Student: The target is rubrerythrin, with this sequence: MASQKLLDLIIEAMKDERHDRKKYKLMMEMTKSDLVRNQIRFAYIDEGIHYKMFRQIYFELTGKWIDVVRPPVKLAPTLIGNVKTSIDGELAAVEMYREIRSMLTLRSQRDRLFRIITDEQEHATRFVYVYSILK

The starting binder is an antibody Fv, its heavy chain (HC) and light chain (LC) each numbered sequentially: VH: QVQLVESGGGVVQPGRSLRLSCAASGFTFSSYEMHWVRQAPGKGLEWVAVISSDGSKKYSVDSVKGRFTISRDNSKNTLFLQMNSLRAEDTAVYYCAKVRSVVVPDDAMDVWGQGTTVTVSS VL: QSVLTQPPSVSAAPGQKVTISCSGSSSNIVGNDVSWYQQLPGTAPKLLIYDTDDRPSGIPDRFSGSKSGTSTTLGITGLQTGDEADYYCGTRDSDLKGGVFGGGTKLTVL

Predicted structure:
Amino acid sequence: MASQKLLDLIIEAMKDERHDRKKYKLMMEMTKSDLVRNQIRFAYIDEGIHYKMFRQIYFELTGKWIDVVRPPVKLAPTLIGNVKTSIDGELAAVEMYREIRSMLTLRSQRDRLFRIITDEQEHATRFVYVYSILK
Amino acid sequence: QVQLVESGGGVVQPGRSLRLSCAASGFTFSSYEMHWVRQAPGKGLEWVAVISSDGSKKYSVDSVKGRFTISRDNSKNTLFLQMNSLRAEDTAVYYCAKVRSVVVPDDAMDVWGQGTTVTVSS
Amino acid sequence: QSVLTQPPSVSAAPGQKVTISCSGSSSNIVGNDVSWYQQLPGTAPKLLIYDTDDRPSGIPDRFSGSKSGTSTTLGITGLQTGDEADYYCGTRDSDLKGGVFGGGTKLTVL
Repeated sequence: MASQKLLDLIIEAMKDERHDRKKYKLMMEMTKSDLVRNQIRFAYIDEGIHYKMFRQIYFELTGKWIDVVRPPVKLAPTLIGNVKTSIDGELAAVEMYREIRSMLTLRSQRDRLFRIITDEQEHATRFVYVYSILK
Repeated sequence: QVQLVESGGGVVQPGRSLRLSCAASGFTFSSYEMHWVRQAPGKGLEWVAVISSDGSKKYSVDSVKGRFTISRDNSKNTLFLQMNSLRAEDTAVYYCAKVRSVVVPDDAMDVWGQGTTVTVSS
Repeated sequence: QSVLTQPPSVSAAPGQKVTISCSGSSSNIVGNDVSWYQQLPGTAPKLLIYDTDDRPSGIPDRFSGSKSGTSTTLGITGLQTGDEADYYCGTRDSDLKGGVFGGGTKLTVL
């Protein structure tokens, strides 16, 4: 039996993944640098995969398919400003997703969360790299 | 202004070949994945083929695989569809289309040409 | 093979609202973003909605997209006689190199 807290956190994760995917899409359009754009693209692609993975886990826990409304995306005026807030967002996601993982019991679900968590840390690292290019 | 203009359609007998062209202007053609989509008379849209921005990757729907070849000449801003061994079922209006974004994978097709008509009849 | 299913026709009076559904049977298609295309009689398709709910520049906000479960919906409010057209949903996936379209929905404005 999945707790309501676990389900609420998964829904929040799905909202965050949709939000960040849209944010990163817009950020890729703010630069002409292939190097910078390619770093952001890694995060963009992963956010789409993560959404599907959380959606699948929700189905496994409840028997129901759910989709979420994407929260509004508010961009900072500059790319570097958005990179800074994205670092904070990715690291906050690591914290929340570790809490989700702690509440999962099936090994396959826990392994999927481990993949997602390590991807979010990778994204933070890539955005720090982008920050160093743009500074 | 972004524009796509197809040409090369016509009436041909089954078993014959046609080559369609799509002239692109108003955008950096070499940066964009390009598609062919067809529509048989009174029917819906059917995706036909896609080619990557540099031309290195090409894919087509199973019903035309081995008969149709998509290609591009980025120096001339032109997309092509070589259609061999034509069948009556290939009768359709053929549209070329560009993807909306150079950076977003699996993006929608935001600009379409007017279409060129291919009629395969005996 | 995955198929996108649309109703064959819908109708409503000028000024009213209509919705057009698009549903798929494949998890890759169902979980992916959906685009919507308008085809006025005798013309090429025109992109109305991409990424499920985003409008290209120049598309009025009376056209909207949404997703619920395994179904995606195009909404049209304030119907005008010029909206009479065929409407297609479409989707693509990084694992699918091409795409797929629904069978189309004919909108009649009475």

Tutor: All the structures and binding outcomes we discuss are computed predictions, and none has been measured.

Student: The first round makes HC R100K + LC S94D. What happens?

Tutor: Computed binding goes up, and both substitutions enter the working design. In CDR-H3, HC Arg100 forms a salt bridge with target Glu29 but lies close to the like charge of target Lys25; the lysine replacing it has no lasting contact. In CDR-L3, LC Ser94 has no regular partner, whereas aspartate pairs with target Lys52. The pose also shifts, trading several contacts and pairing HC Asp107 with target Lys25. Less repulsion and new salt bridges could both help, so neither substitution gets sole credit.

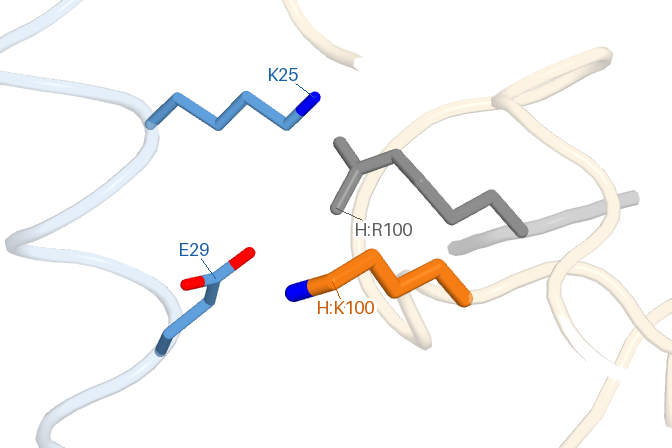
HC R100K beside target Lys25 and Glu29, with the old side chain gray, the new one orange and target residues blue. These views use one predicted model apiece and draw its polar contacts as dashes; the discussion ignores those that don't recur across predictions.

Student: What about LC D51T + D54E?

Tutor: That sends computed binding far down. In CDR-L2, LC Asp51 forms salt bridges with target Lys22 and Lys25, and LC Asp54 also pairs with that Lys22. Threonine removes one charge and glutamate moves the other outward. The variant cannot be placed reliably, so its contacts are unknown.

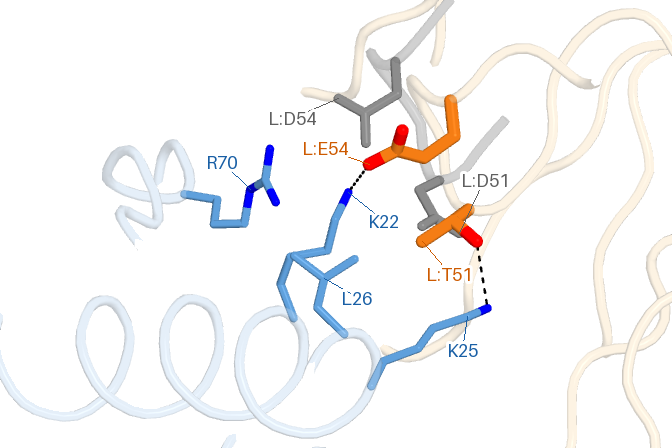
LC D51T + D54E with target Lys22, Lys25, Leu26 and Arg70.

Student: How does HC V103I fare?

Tutor: Computed binding goes down. HC Val103 rests against target Met28, Glu29 and Arg37, all in helices, and has a backbone hydrogen bond with target Arg41. Isoleucine adds just one carbon, which may be too much for a snug site, though there is no dependable pose to confirm that.

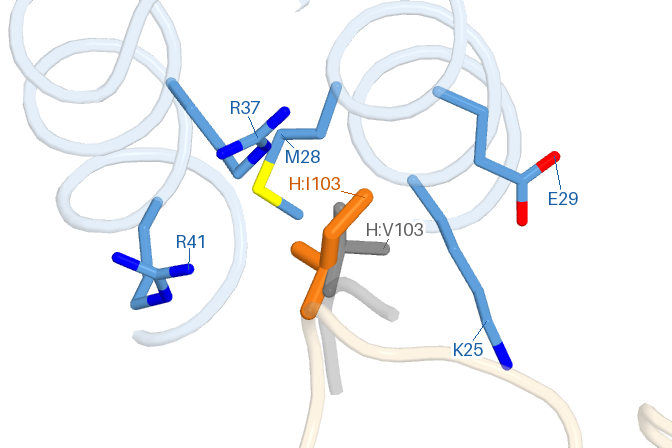
HC V103I with target Lys25, Met28, Glu29, Arg37 and Arg41.

Student: And LC D53E?

Tutor: Here computed binding goes up, so the working design takes the substitution. LC Asp53 pairs with target Arg70, while glutamate pairs with target Arg18 instead. The longer side chain plausibly brings the same charge within reach of that helical arginine. The gain comes despite the loss of a backbone hydrogen bond between LC Ser26 and target Lys52.

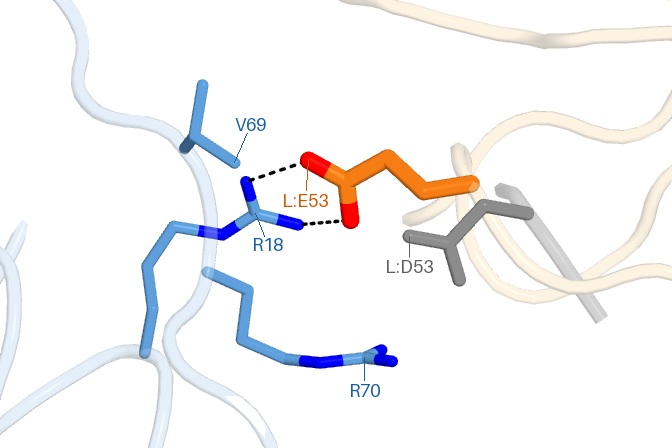
LC D53E with target Arg18, Val69 and Arg70.

Student: What comes of HC S101D + LC E53D?

Tutor: Computed binding goes down sharply. In the working design, HC Ser101 hydrogen-bonds to target Glu29 and LC Glu53 pairs with target Arg18; the variant has no trustworthy pose. The LC substitution undoes the previous gain, and the HC one would put an acid beside an acid, so both probably contribute.

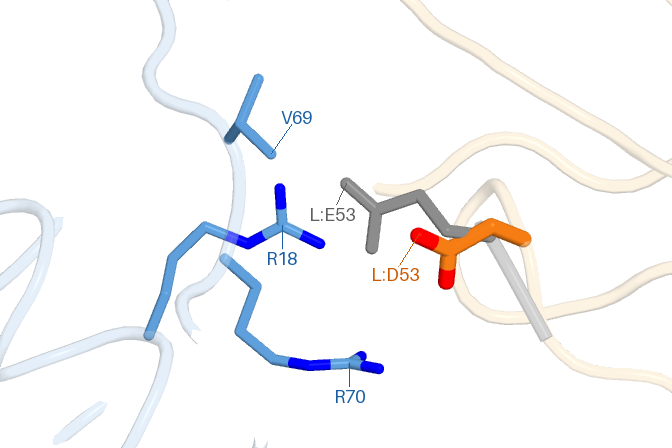
LC E53D with target Arg18, Val69 and Arg70.

Student: Suppose the round is LC D51N + E53R.

Tutor: Down goes computed binding, by a wide margin. Asparagine lacks the charge that LC Asp51 offers target Lys22 and Lys25, and arginine reverses the charge facing target Arg18. No clear placement emerges, but a less acidic loop seems a poor match for this positive patch.

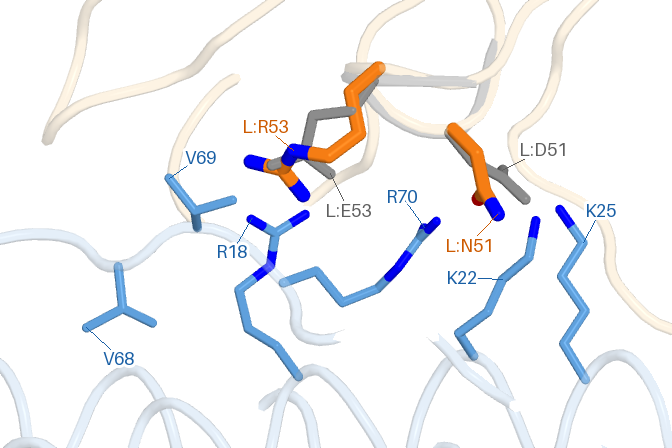
LC D51N + E53R laid onto the earlier design's pose, with target Arg18, Lys22, Lys25, Val68, Val69 and Arg70.

Student: What does LC T52D do?

Tutor: Computed binding goes up a great deal, and the substitution joins the working design. LC Thr52 only grazes target Arg18, while aspartate forms a salt bridge with it. LC Glu53 gives up that partner and now pairs with target Arg70. Elsewhere, LC Ser26 regains its bond to target Lys52, LC Val30 settles against target Tyr51, and LC Asp33 pairs with target Lys25. CDR-L2 now presents a run of acids to a basic surface, which likely explains the gain.

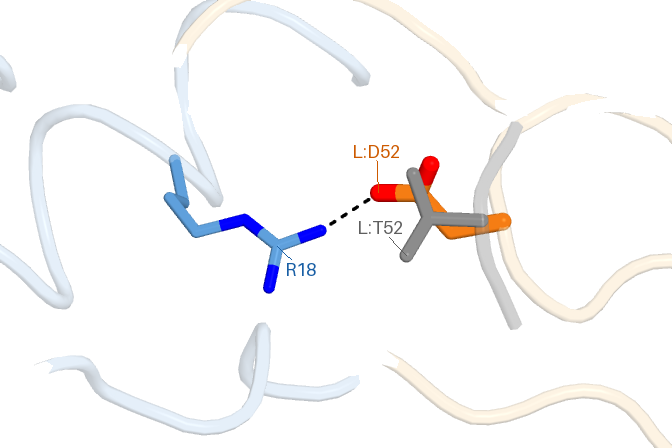
LC T52D with target Arg18.

Student: How about LC S26P + D94E?

Tutor: The pair takes computed binding far down. Both original residues hold target Lys52, LC Ser26 through a backbone hydrogen bond and LC Asp94 through a salt bridge. Proline makes no persistent contact, and glutamate merely brushes target Ile45. Proline's constrained backbone, glutamate's extra length or both could be responsible.

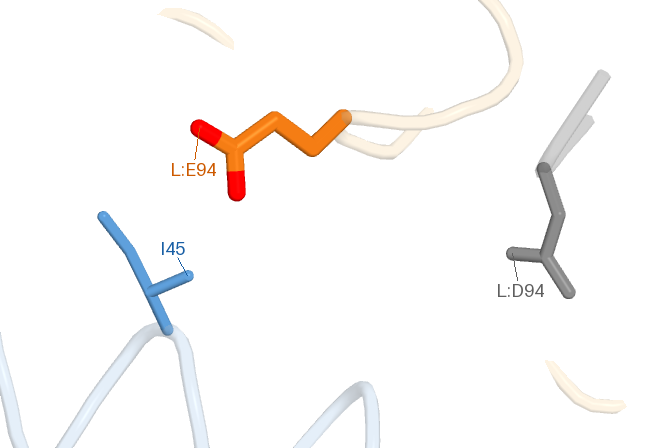
LC D94E with target Ile45, the old binder laid onto the new pose.

Student: What if LC D51N is made alone?

Tutor: Computed binding goes down steeply. LC Asp51 forms salt bridges with target Lys22 and Lys25. Asparagine keeps the backbone hydrogen bond with target Arg70, but replaces those bridges with a hydrogen bond to target Lys25, and neighboring LC acids change partners. Since the two side chains are almost the same size, this points to charge as the important feature.

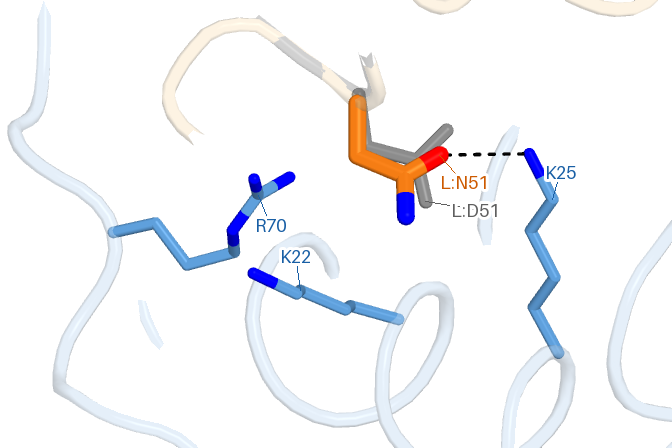
LC D51N with target Lys22, Lys25 and Arg70.

Student: Where does LC D52W lead?

Tutor: To a large step down in computed binding. The salt bridge from LC Asp52 to target Arg18 disappears, and tryptophan hardly meets the arginine. LC Glu53 takes over that pairing, but LC Val30 leaves target Tyr51 and Arg55 for target Lys52. Apparently an acid next door cannot stand in for this one, at least beside so bulky a ring.

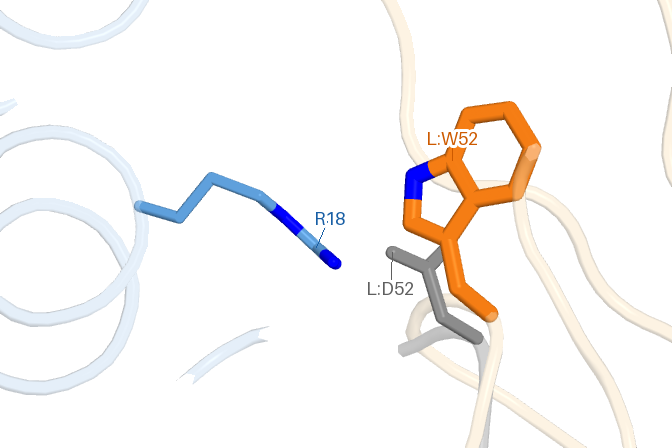
LC D52W with target Arg18.

Student: And LC S27D?

Tutor: With that, computed binding goes a long way down. This CDR-L1 position only skims target Lys52, as either serine or aspartate, so the contacts do not explain the loss. Adding an acid near a lysine is no guarantee of a salt bridge.

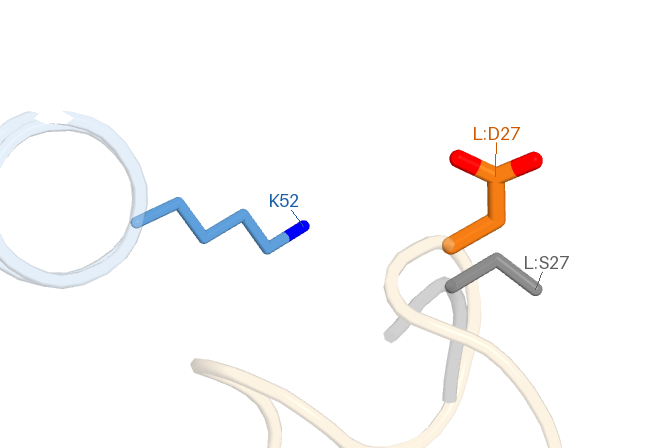
LC S27D with target Lys52.

Student: What is the result of LC D51Q + E53Y?

Tutor: Computed binding goes down heavily. LC Asp51 and Glu53 supply salt bridges to target Lys22, Lys25 and Arg70, and their neutral replacements cannot. The antibody adopts a different pose, with glutamine in faint contact with target Arg21, Lys25, Arg41 and Tyr44, and tyrosine just reaching target Arg41. The acids may help set the binder's orientation.

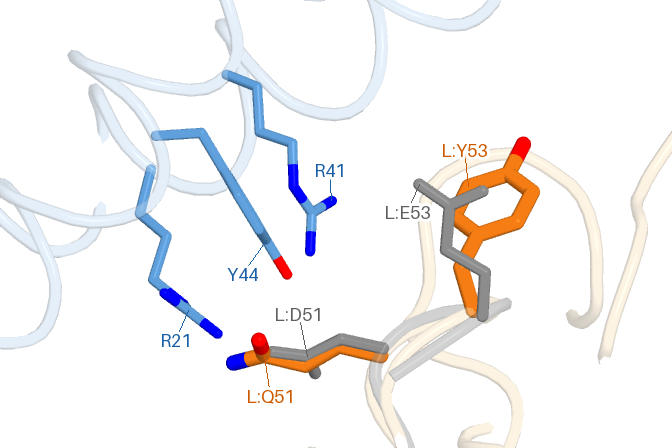
LC D51Q + E53Y with target Arg21, Arg41 and Tyr44, the old binder laid onto the new pose.

Student: How does LC D54E do by itself?

Tutor: It brings computed binding down. LC Asp54 pairs with both target Lys22 and Arg70, but glutamate keeps only the lysine, and LC Glu53 stops resting against that arginine. With charge unchanged, the shorter side chain seems to fit this spacing better.

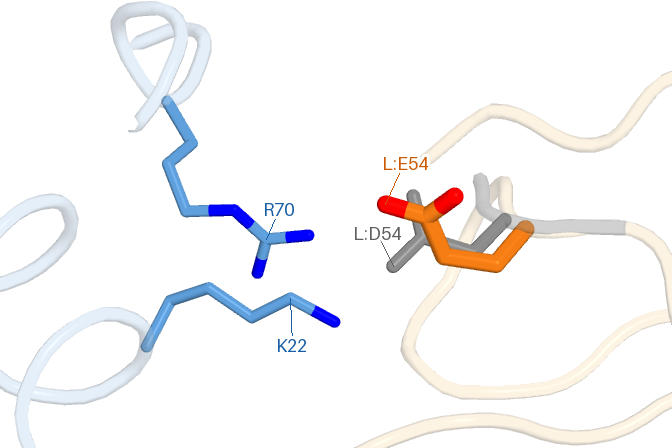
LC D54E with target Lys22 and Arg70.

Student: What happens with LC D52Y?

Tutor: Computed binding goes far down. Tyrosine makes only glancing contact with target Arg18, where aspartate has a salt bridge. LC Lys67 gains a pairing with target Asp67, but LC Val30 loses target Tyr51 and CDR-L2 loses some contact with target Arg70. As with tryptophan, an aromatic ring appears unable to replace the charge.

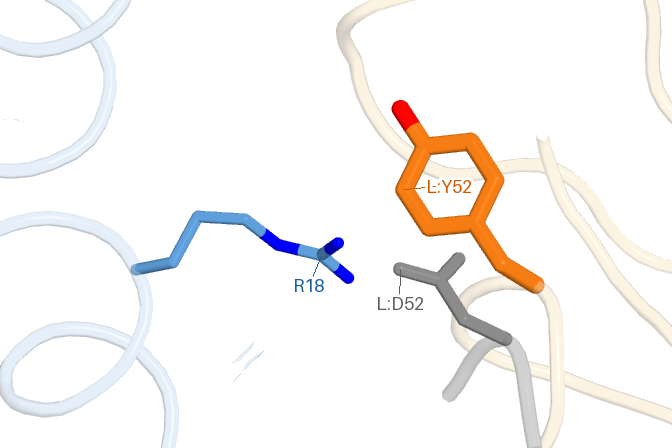
LC D52Y with target Arg18.

Student: And LC D51Y?

Tutor: Computed binding goes down by a lot. Tyrosine cannot reproduce the salt bridges from LC Asp51 to target Lys22 and Lys25, and the variant's pose is too uncertain to read. Bulk may matter, but loss of charge is what every replacement at this position shares.

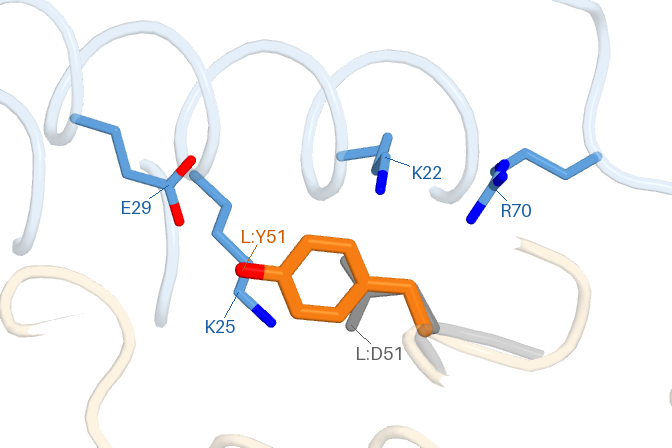
LC D51Y laid onto the earlier design's pose, with target Lys22, Lys25, Glu29 and Arg70.

Student: Which design ranks highest overall?

Tutor: The one carrying HC R100K + LC T52D + LC D53E + LC S94D, whose predicted binding is far above the start's and whose interface is modelled with confidence. Its sequence is: VH: QVQLVESGGGVVQPGRSLRLSCAASGFTFSSYEMHWVRQAPGKGLEWVAVISSDGSKKYSVDSVKGRFTISRDNSKNTLFLQMNSLRAEDTAVYYCAKVKSVVVPDDAMDVWGQGTTVTVSS VL: QSVLTQPPSVSAAPGQKVTISCSGSSSNIVGNDVSWYQQLPGTAPKLLIYDDEDRPSGIPDRFSGSKSGTSTTLGITGLQTGDEADYYCGTRDDDLKGGVFGGGTKLTVL

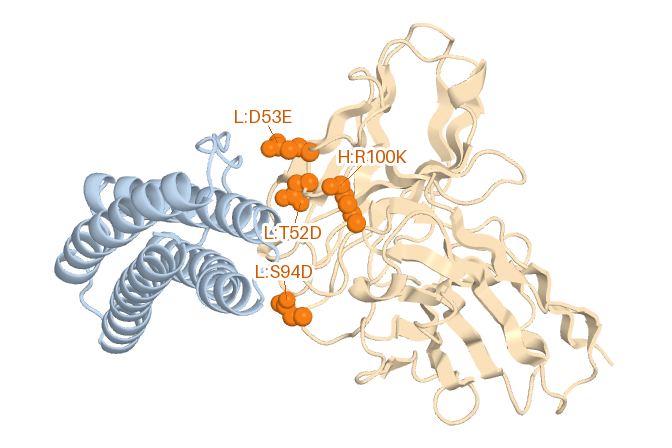
The whole final complex, with the target pale blue, the binder pale orange and side chains that differ from the start as orange spheres.

Student: So what does this target want from a binder?

Tutor: The predictions favor an acidic CDR-L2 facing target Arg18, Lys22, Lys25 and Arg70. LC Asp51 and Asp52 have the clearest support, since each neutral replacement tried alone sends computed binding far down. Length matters too, with glutamate preferred at LC position 53 and aspartate at LC position 54. Around that loop, LC Asp33 pairs with target Arg21 and Lys25, HC Asp107 with target Lys25, and LC Asp94 with target Lys52, though no round isolates their contributions.

Small uncharged side chains complete the modelled interface. HC Val103 lies against target Met28, Glu29 and Arg37, HC Val104 against target Lys25 and Tyr44, and LC Val30 against target Tyr51 and Arg55, while HC Ser101 hydrogen-bonds to target Glu29.

The predictions argue against neutralizing or reversing the CDR-L2 charges, enlarging HC Val103 to isoleucine, and adding an acid at LC position 27. Less certainly, they disfavor aspartate at HC position 101 and proline at LC position 26. They reward negative charge where its position and reach suit a particular lysine or arginine on the target.